# Side-chain swaps in a nanobody against a bacterial ABM domain-containing protein

The target is an ABM domain-containing protein from bacteria.

Target sequence: MTITIIGTVVGRPDTRDELERLLAAQVEPTRSEPGCINYDFHVDANDECIFIFYENWASQADLDAHMVMPHLAPLMGQIDRLLAEPITIRHLRMISSRTADEARMRQG

Starting nanobody, numbered sequentially along the chain: EVQLVESGGGLVQPGRSLTLSCAASGFRVADYLMGWYRQAPGKQRELVAAIVNRATGYADSVKGRFTISRDNAKNSIYLQMNSLRPEDTALYYCAAMDPTTFIIYWGQGTQVTVSS

Predicted structure:
């Protein structure tokens, strides 16, 4: 039961480079976690202070395990000085399908 | 009206054990991401342990020595701290994150001092 996450992180103009580096450091460790289907890090095309994570997890249990990983929690506890506003997370359920993704999940 | 009340801190010798407690009110601990953080003088607050649903996570520095647990009937979480070291000396905070609003609530903290 795949879980889709959209995470929005808004930084401050004068320290956005530091925030970008801290957030980017989460990508490789997170992609290596059990059940991580994808973990894609974006900057908004029109506002370089807005960062978006697009994530898919194989199960709620895998997402729960991710939420308690030590590499994620220190980031959240230490980046509040870099945030312009609180982090926003949306939990989504995919209601469309993509044939390549469905075939990959069935084979693997 | 969310409240988190830590207790169980104190002065202990290295190698000894201590159990911290956090009593919650205003929400159910079973529904939140719960955790213990610590802050040593001159350092930033860091995660020690976290629990959500059936998942637990620990900082590398405490793995194998500390155990987080939850008692839904008492609406409380605990931190069992074994094999304490001087570097574990810190103010320990209970934290709760509402997974639907991403709002984090903090307790006042309980001091743990590990010294000879």
């Amino acid at each position: 039961m795949t879980i889709t996450i959209i995470g929005t992180v808004v930084g401050r103009p004068d320290t956005r480079d530091e925030l970008e580096r801290l957030l980017a450091a989460q990508v490789e460790p997170t992609r290596s976690e059990p059940g991580c289907i994808n973990y894609d890090f974006h900057v908004d095309a029109n506002d370089e202070c807005i960062f978006i994570f697009y994530e898919n997890w194989a199960s709620q249990a895998d997402l729960d395990a991710h939420m308690v990983m030590p590499h994620l929690a220190p980031l959240m506890g230490q980046i509040d000085r870099l945030l312009a506003e609180p982090i926003t997370i949306r939990h989504l359920r995919m209601i469309s399908s993509r044939t390549a993704d469905e075939a990959r999940m069935r084979q693997g | 009206e969310v409240q988190l009340v830590e207790s169980g801190g104190g002065l202990v010798q290295p190698g000894r054990s201590l159990t911290l407690s956090c009593a919650a009110s205003g929400f159910r601990v079973a529904d939140y991401l719960m955790g213990w953080y610590r802050q040593a003088p001159g350092k930033q607050r860091e995660l020690v342990a976290a629990i959500v649903n059936r998942a637990t996570g620990y900082a590398d520095s405490v793995k194998g020595r500390f155990t987080i647990s939850r008692d839904n009937a008492k609406n409380s979480i605990y931190l069992q701290m074994n094999s304490l070291r001087p570097e574990d000396t810190a103010l320990y905070y209970c934290a709760a994150m509402d997974p639907t609003t991403f709002i984090i609530y903090w307790g006042q903290g309980t001091q743990v001092t590990v010294s000879s």

Every verdict on binding here comes from a predicted interface, so structures and outcomes alike are computed rather than measured.

## 1. N to Y at position 53

The binder's N53, in CDR2, lies against D64 on a target helix and hydrogen-bonds to it. With tyrosine in its place, the predicted effect is negative. Y53 still rests on D64, and the binder's L33 picks up target V68, but the hydrogen bond is gone. That polar link probably matters more than the added surface. The starting design remains the running best.

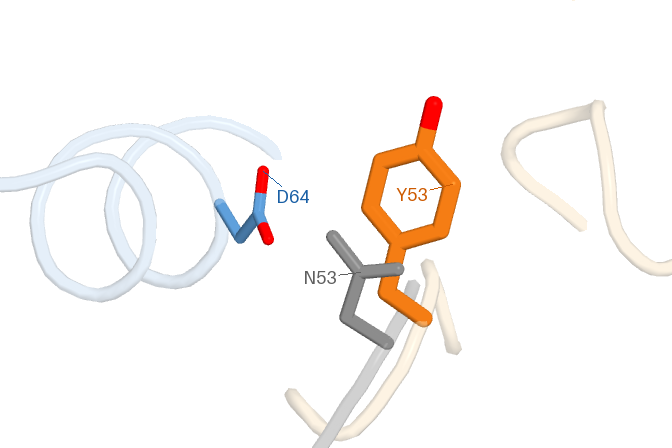
The N to Y swap at position 53 beside target D64, with the old side chain in gray, the new one in orange and the target in blue. Only one of the repeated predictions is pictured each time, with dashes for its possible hydrogen bonds; the discussion ignores those that don't recur across predictions.

## 2. D to N at position 98

D98, in the binder's CDR3, has no lasting contact with the target. Changing it to asparagine leaves predicted binding about the same. N98 finds no steady partner either, so the charge here seems to matter little to the interface. The swap is not kept.

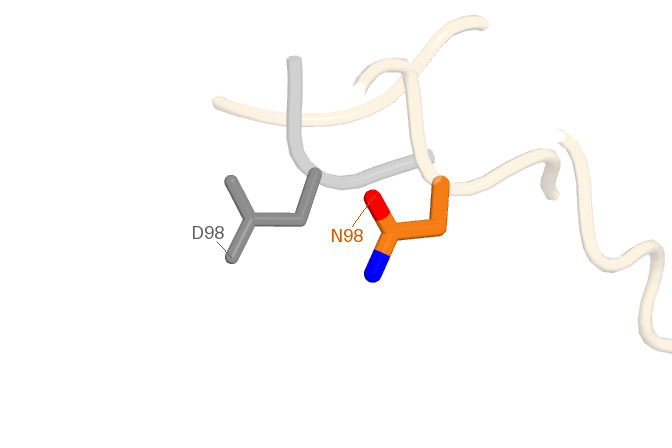
The D to N swap at position 98, with no target residue near enough to be drawn.

## 3. A to N at position 55

This mutant enlarges A55, a CDR2 residue that sits against target D64 and A65. It is far less likely to bind, by the model, and is dropped. The nanobody can no longer be placed reliably on the target, so there are no new contacts to interpret. A reasonable guess is that a methyl group fits this close to the helix and an amide does not.

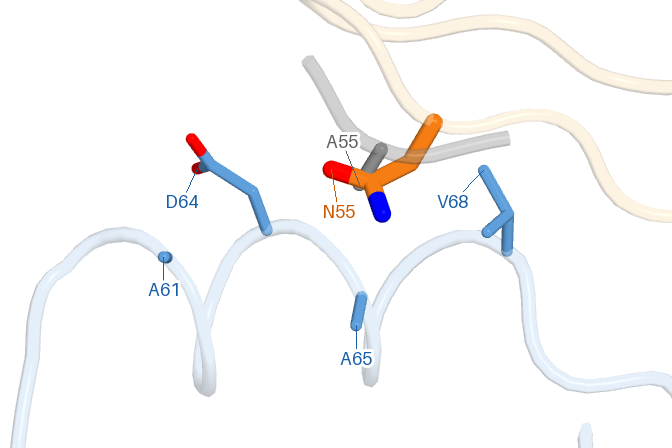
The A to N swap at position 55, with target A61, D64, A65 and V68.

## 4. N to D at position 53

Here the binder's N53, the hydrogen-bond partner of target D64, becomes aspartate. The result is a much poorer predicted binder, and asparagine stays. No trustworthy bound arrangement emerges, but the chemistry suggests a cause. Aspartate has nearly the shape of asparagine, yet it lacks the amide donor and would bring a negative charge up to D64. Such repulsion could explain why it fares worse than the uncharged tyrosine.

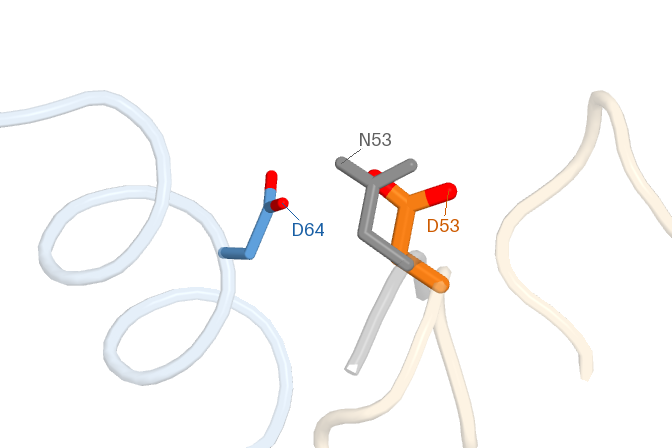
The N to D swap at position 53, with target D64.

## 5. T to D at position 100

In CDR3, T100 makes no consistent contact with the target. When aspartate replaces it, the predicted effect is positive. The backbone of D100 now hydrogen-bonds to the backbone of target I89, on a strand, and the binder's I103 comes to rest on target P86. Since the new bond is between main-chain atoms, the side chain probably helps indirectly, perhaps by settling the loop along the strand near target H91. This mutant becomes the running best.

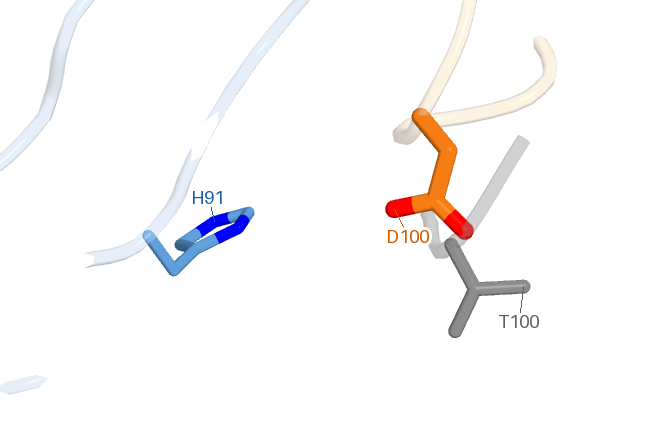
The T to D swap at position 100, with target H91.

## 6. A to N at position 59

A59 of CDR2 only grazes target P70. The asparagine mutant is about as likely to bind as the running best, by the model, and is not carried forward. N59 holds no steady contact. The same substitution is costly at position 55, so the difference here is probably room at the rim of the interface.

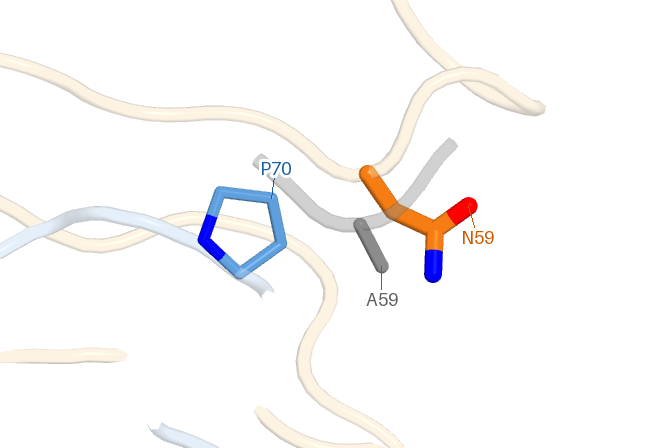
The A to N swap at position 59, with target P70.

## 7. V to F at position 52

The binder's V52 lies on the target helix at D64 and V68. Putting phenylalanine at this CDR2 position gives a better predicted binder. The ring keeps the contact with D64 and trades V68 for target M67, while the binder's A55 again meets target A65. Aromatic rings pair well with methionine, and reaching M67 is the likely source of the gain. The running best now carries both F52 and D100.

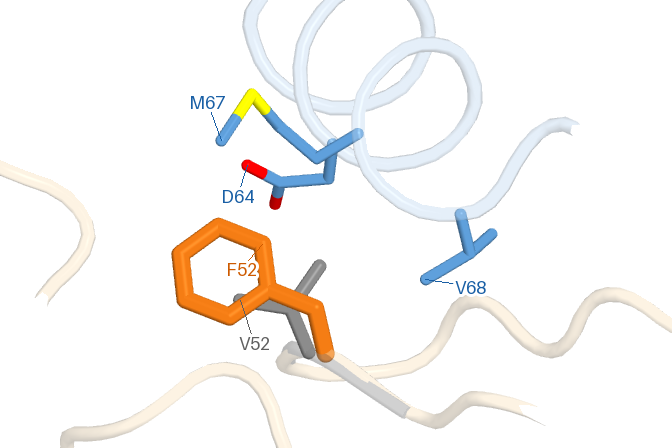
The V to F swap at position 52, with target D64, M67 and V68.

## 8. Y to M at position 58

Y58, in CDR2, has only a glancing contact with target P70. Exchanging its ring for methionine has an essentially neutral predicted effect. M58 brushes P70 just as lightly, which suggests that neither side chain contributes much. The running best keeps its tyrosine.

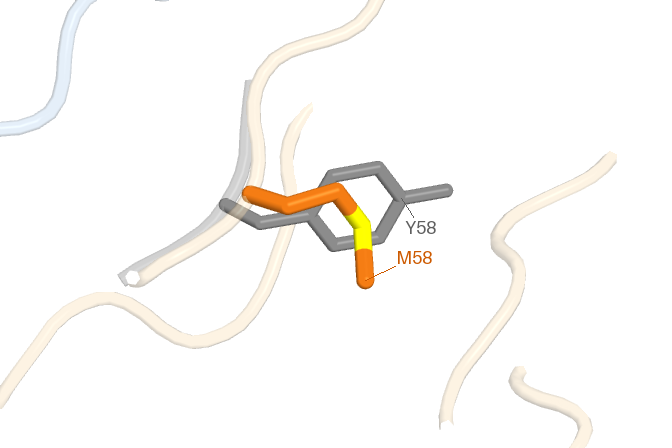
The Y to M swap at position 58, with no target residue close enough to appear.

## 9. M to D at position 97

M97 of CDR3 leans on another methionine, the target's M76. With aspartate there, the design is less likely to bind, by the model. D97 hardly reaches M76. The shorter side chain presumably gives up hydrophobic contact, and its charge is a poor match for a nonpolar neighbor. M97 is retained.

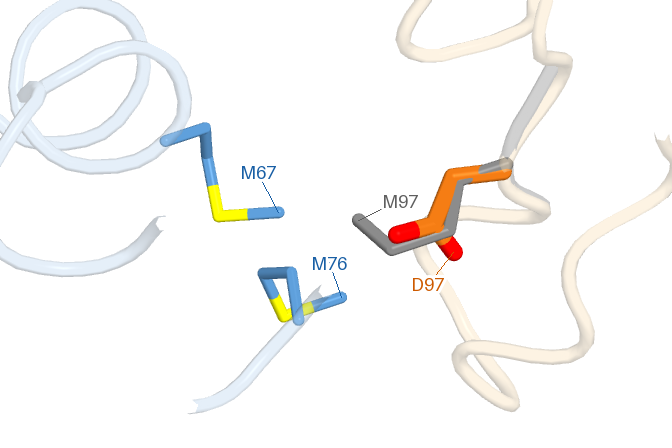
The M to D swap at position 97, with target M67 and M76.

## 10. F to Y at position 52

This swap adds a hydroxyl to the binder's F52, which rests on target D64 and M67. As a predicted binder, the mutant is on a par with the running best. Y52 touches the same residues, so the ring appears to do the work while the hydroxyl is simply tolerated. Phenylalanine stays.

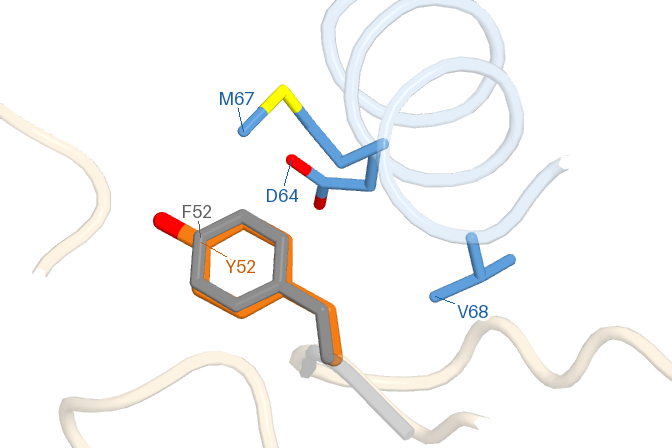
The F to Y swap at position 52, with target D64, M67 and V68.

## 11. I to N at position 104

I104, in CDR3, makes a nonpolar contact with target M76. Replacing it with asparagine brings no real change in predicted binding, and the swap is set aside. The contacts do change, however: N104 hydrogen-bonds to the backbone of M76 and lies against target D80. The polar interactions gained may roughly pay for the hydrophobic packing lost.

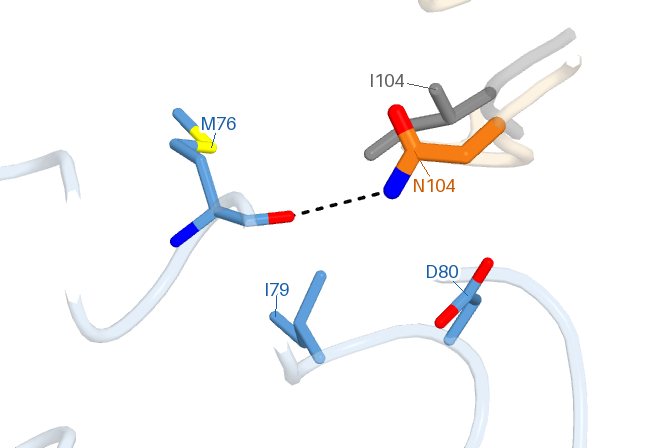
The I to N swap at position 104, with target M76, I79 and D80.

## 12. L to W at position 33

In CDR1, L33 sits against target M67. With the much larger tryptophan, the predicted effect is about neutral. W33 hydrogen-bonds to the backbone of M67 and touches both M67 and target M76, but the binder's F102 loses its own contact with M76. It looks as though one ring takes over surface that the other already covered, for no net gain. The running best keeps L33.

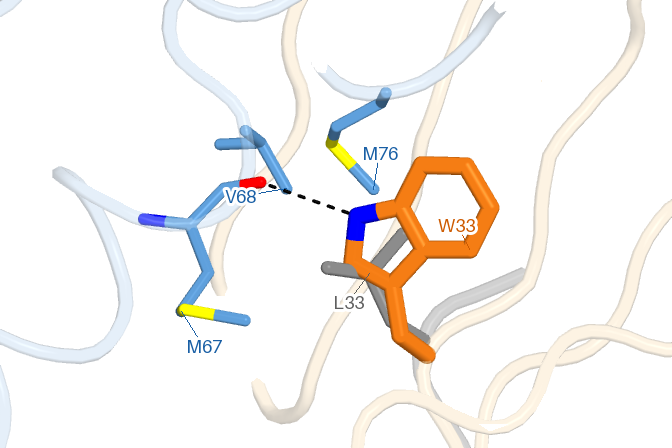
The L to W swap at position 33, with target M67, V68 and M76.

## 13. G to W at position 57

G57 of CDR2 just skims target V68. Tryptophan at this position makes a far poorer predicted binder and is not kept. W57 lies against target V68 and P70, so the contacts alone do not explain the drop. The loop may need a backbone conformation that favors glycine, or the bulky ring may keep CDR2 from seating well.

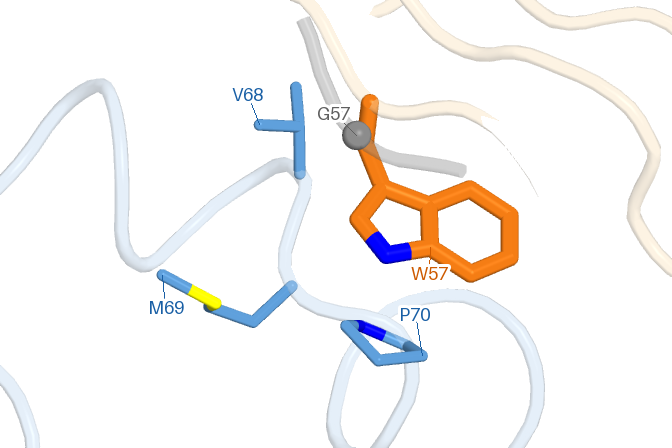
The G to W swap at position 57, with target V68, M69 and P70.

## 14. F to R at position 102

The binder's F102, in CDR3, sits among target M67, M76, I87 and I89, a hydrophobic patch where helices and strands meet. For the swap to arginine, the predicted effect is negative. R102 still reaches M67, I87 and I89 but loses M76. Its aliphatic stem can probably stand in for part of the ring, while its charged tip is ill suited to these surroundings. F102 remains in the running best.

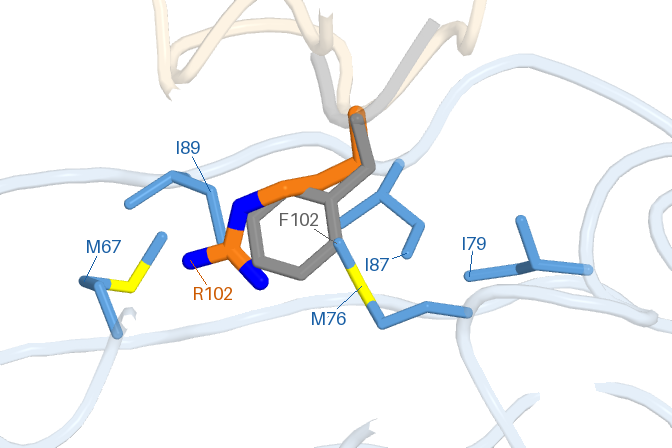
The F to R swap at position 102, with target M67, M76, I79, I87 and I89.

## 15. I to R at position 104

Arginine now replaces the binder's I104, the CDR3 residue resting on target M76. By the model, this mutant is far more likely to bind. R104 hydrogen-bonds to the backbone of M76, lies along target D80 and forms a salt bridge with it. The binder's framework residue W106 also gains a hydrogen bond to D80, although F102 lets go of target I89.

Asparagine at this position reaches the M76 backbone and D80 too, without benefit. The gain therefore probably comes from the charge pairing, along with the bond from W106. R104 joins F52 and D100 in the running best.

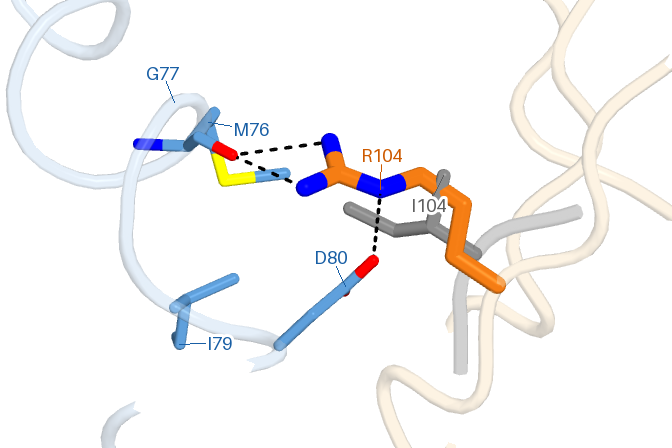
The I to R swap at position 104, with target M76, G77, I79 and D80.

## 16. T to N at position 101

T101 of CDR3 pairs with target I87 through a main-chain hydrogen bond. Asparagine here yields a poorer predicted binder. That bond survives, but contacts shift elsewhere. The binder's F102 moves from target I79 to I89, R104 no longer lies snugly along target D80, and W106 loses its hydrogen bond to D80. The binder's L33 gains target V68. Threonine's β-branched side chain favors an extended backbone and may hold the loop in the shape that the D80 contacts need. T101 is kept.

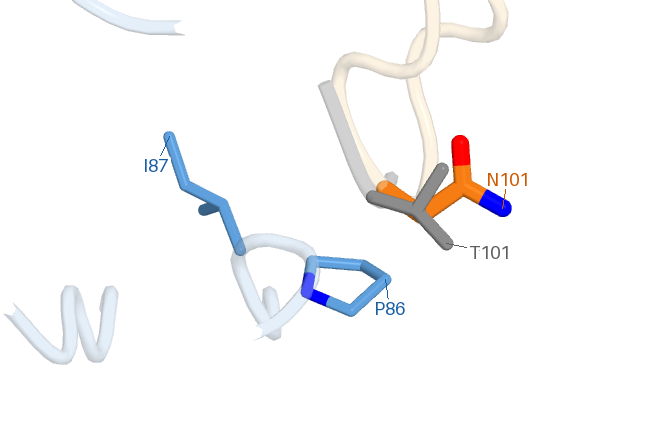
The T to N swap at position 101, with target P86 and I87.

## 17. T to S at position 56

T56, in CDR2, is only marginally in touch with target V68. Trimmed to serine, it leaves the design about equally likely to bind, by the model. S56 has the same faint contact, so the missing methyl group seems dispensable. The running best is unchanged.

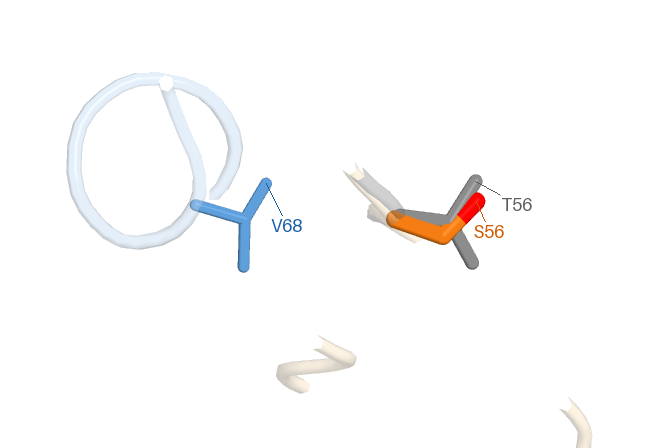
The T to S swap at position 56, with target V68.

## 18. R to Y at position 104

Tyrosine takes the place of the binder's R104, which bonds to the backbone of target M76 and forms the salt bridge with D80. The predicted effect is strongly negative. Y104 merely rests on M76, and both polar links disappear, as does the bond from the binder's W106 to D80. Elsewhere in the binder, M97 loses target M76, F102 shifts from target I79 to I89, and L33 gains target V68. Bulk evidently does not substitute for arginine, which supports the inference that the positive charge is what counts. R104 stays.

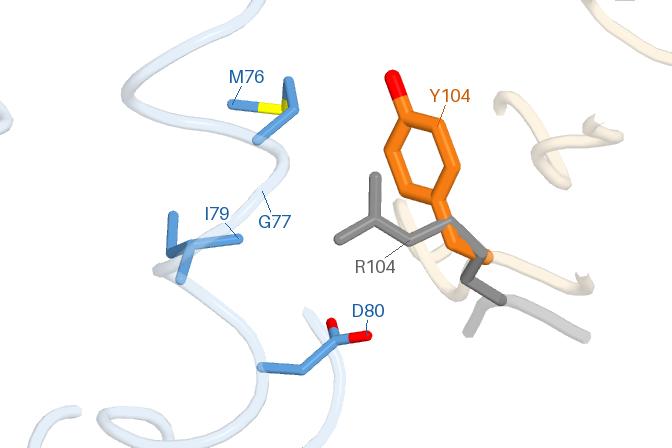
The R to Y swap at position 104, with target M76, G77, I79 and D80.

## The best design and what this target wants

The best design overall is mutant 15, which combines V to F at position 52, T to D at position 100 and I to R at position 104. It is a far better predicted binder than the start, and its interface is modelled with confidence.

Final sequence: EVQLVESGGGLVQPGRSLTLSCAASGFRVADYLMGWYRQAPGKQRELVAAIFNRATGYADSVKGRFTISRDNAKNSIYLQMNSLRPEDTALYYCAAMDPDTFIRYWGQGTQVTVSS

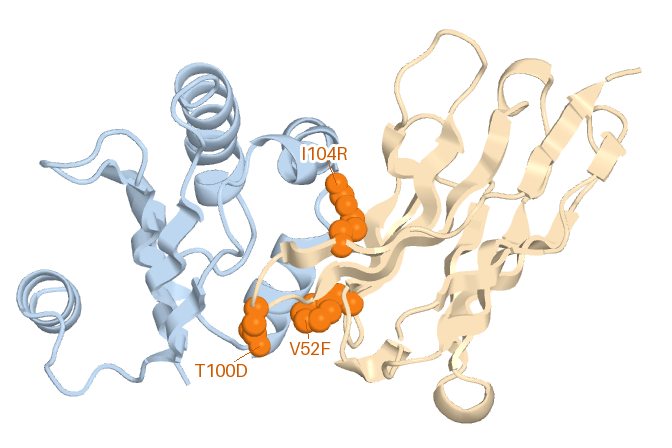
The whole final complex, with the target in pale blue, the binder in pale orange and the side chains that differ from the start as orange spheres.

The predictions favor a CDR3 that covers the target's hydrophobic patch and makes polar links around it. In the final design, the aromatic F102 sits among target M67, M76, I79 and I87, with the nonpolar M97 also on M76. Position 104 does best with a long, positively charged side chain that reaches both the M76 backbone and target D80, where the binder's W106 adds a hydrogen bond. Toward the target's strand, the binder's T101 pairs with the backbone of I87 and I103 rests on P86. Aspartate is preferred to threonine at position 100, and in the final complex its hydrogen bond goes to target H91.

On the target helix, the predictions favor a close-fitting CDR2: phenylalanine or tyrosine at position 52 against D64 and M67, a neutral hydrogen-bond donor such as asparagine at 53 facing D64, and small residues at 55 and 57. The binder's L33, L47 and A50 add nonpolar contacts with target M67, A73 and V68, respectively.

The changes to avoid in the binder are an acid or a large ring at 53, added bulk at 55 or 57, charge at 97 or 102, asparagine for threonine at 101, and loss of the arginine at 104. Positions 56, 58, 59 and 98 have little or no contact with the target, and the swaps tried there leave predicted binding about where it is.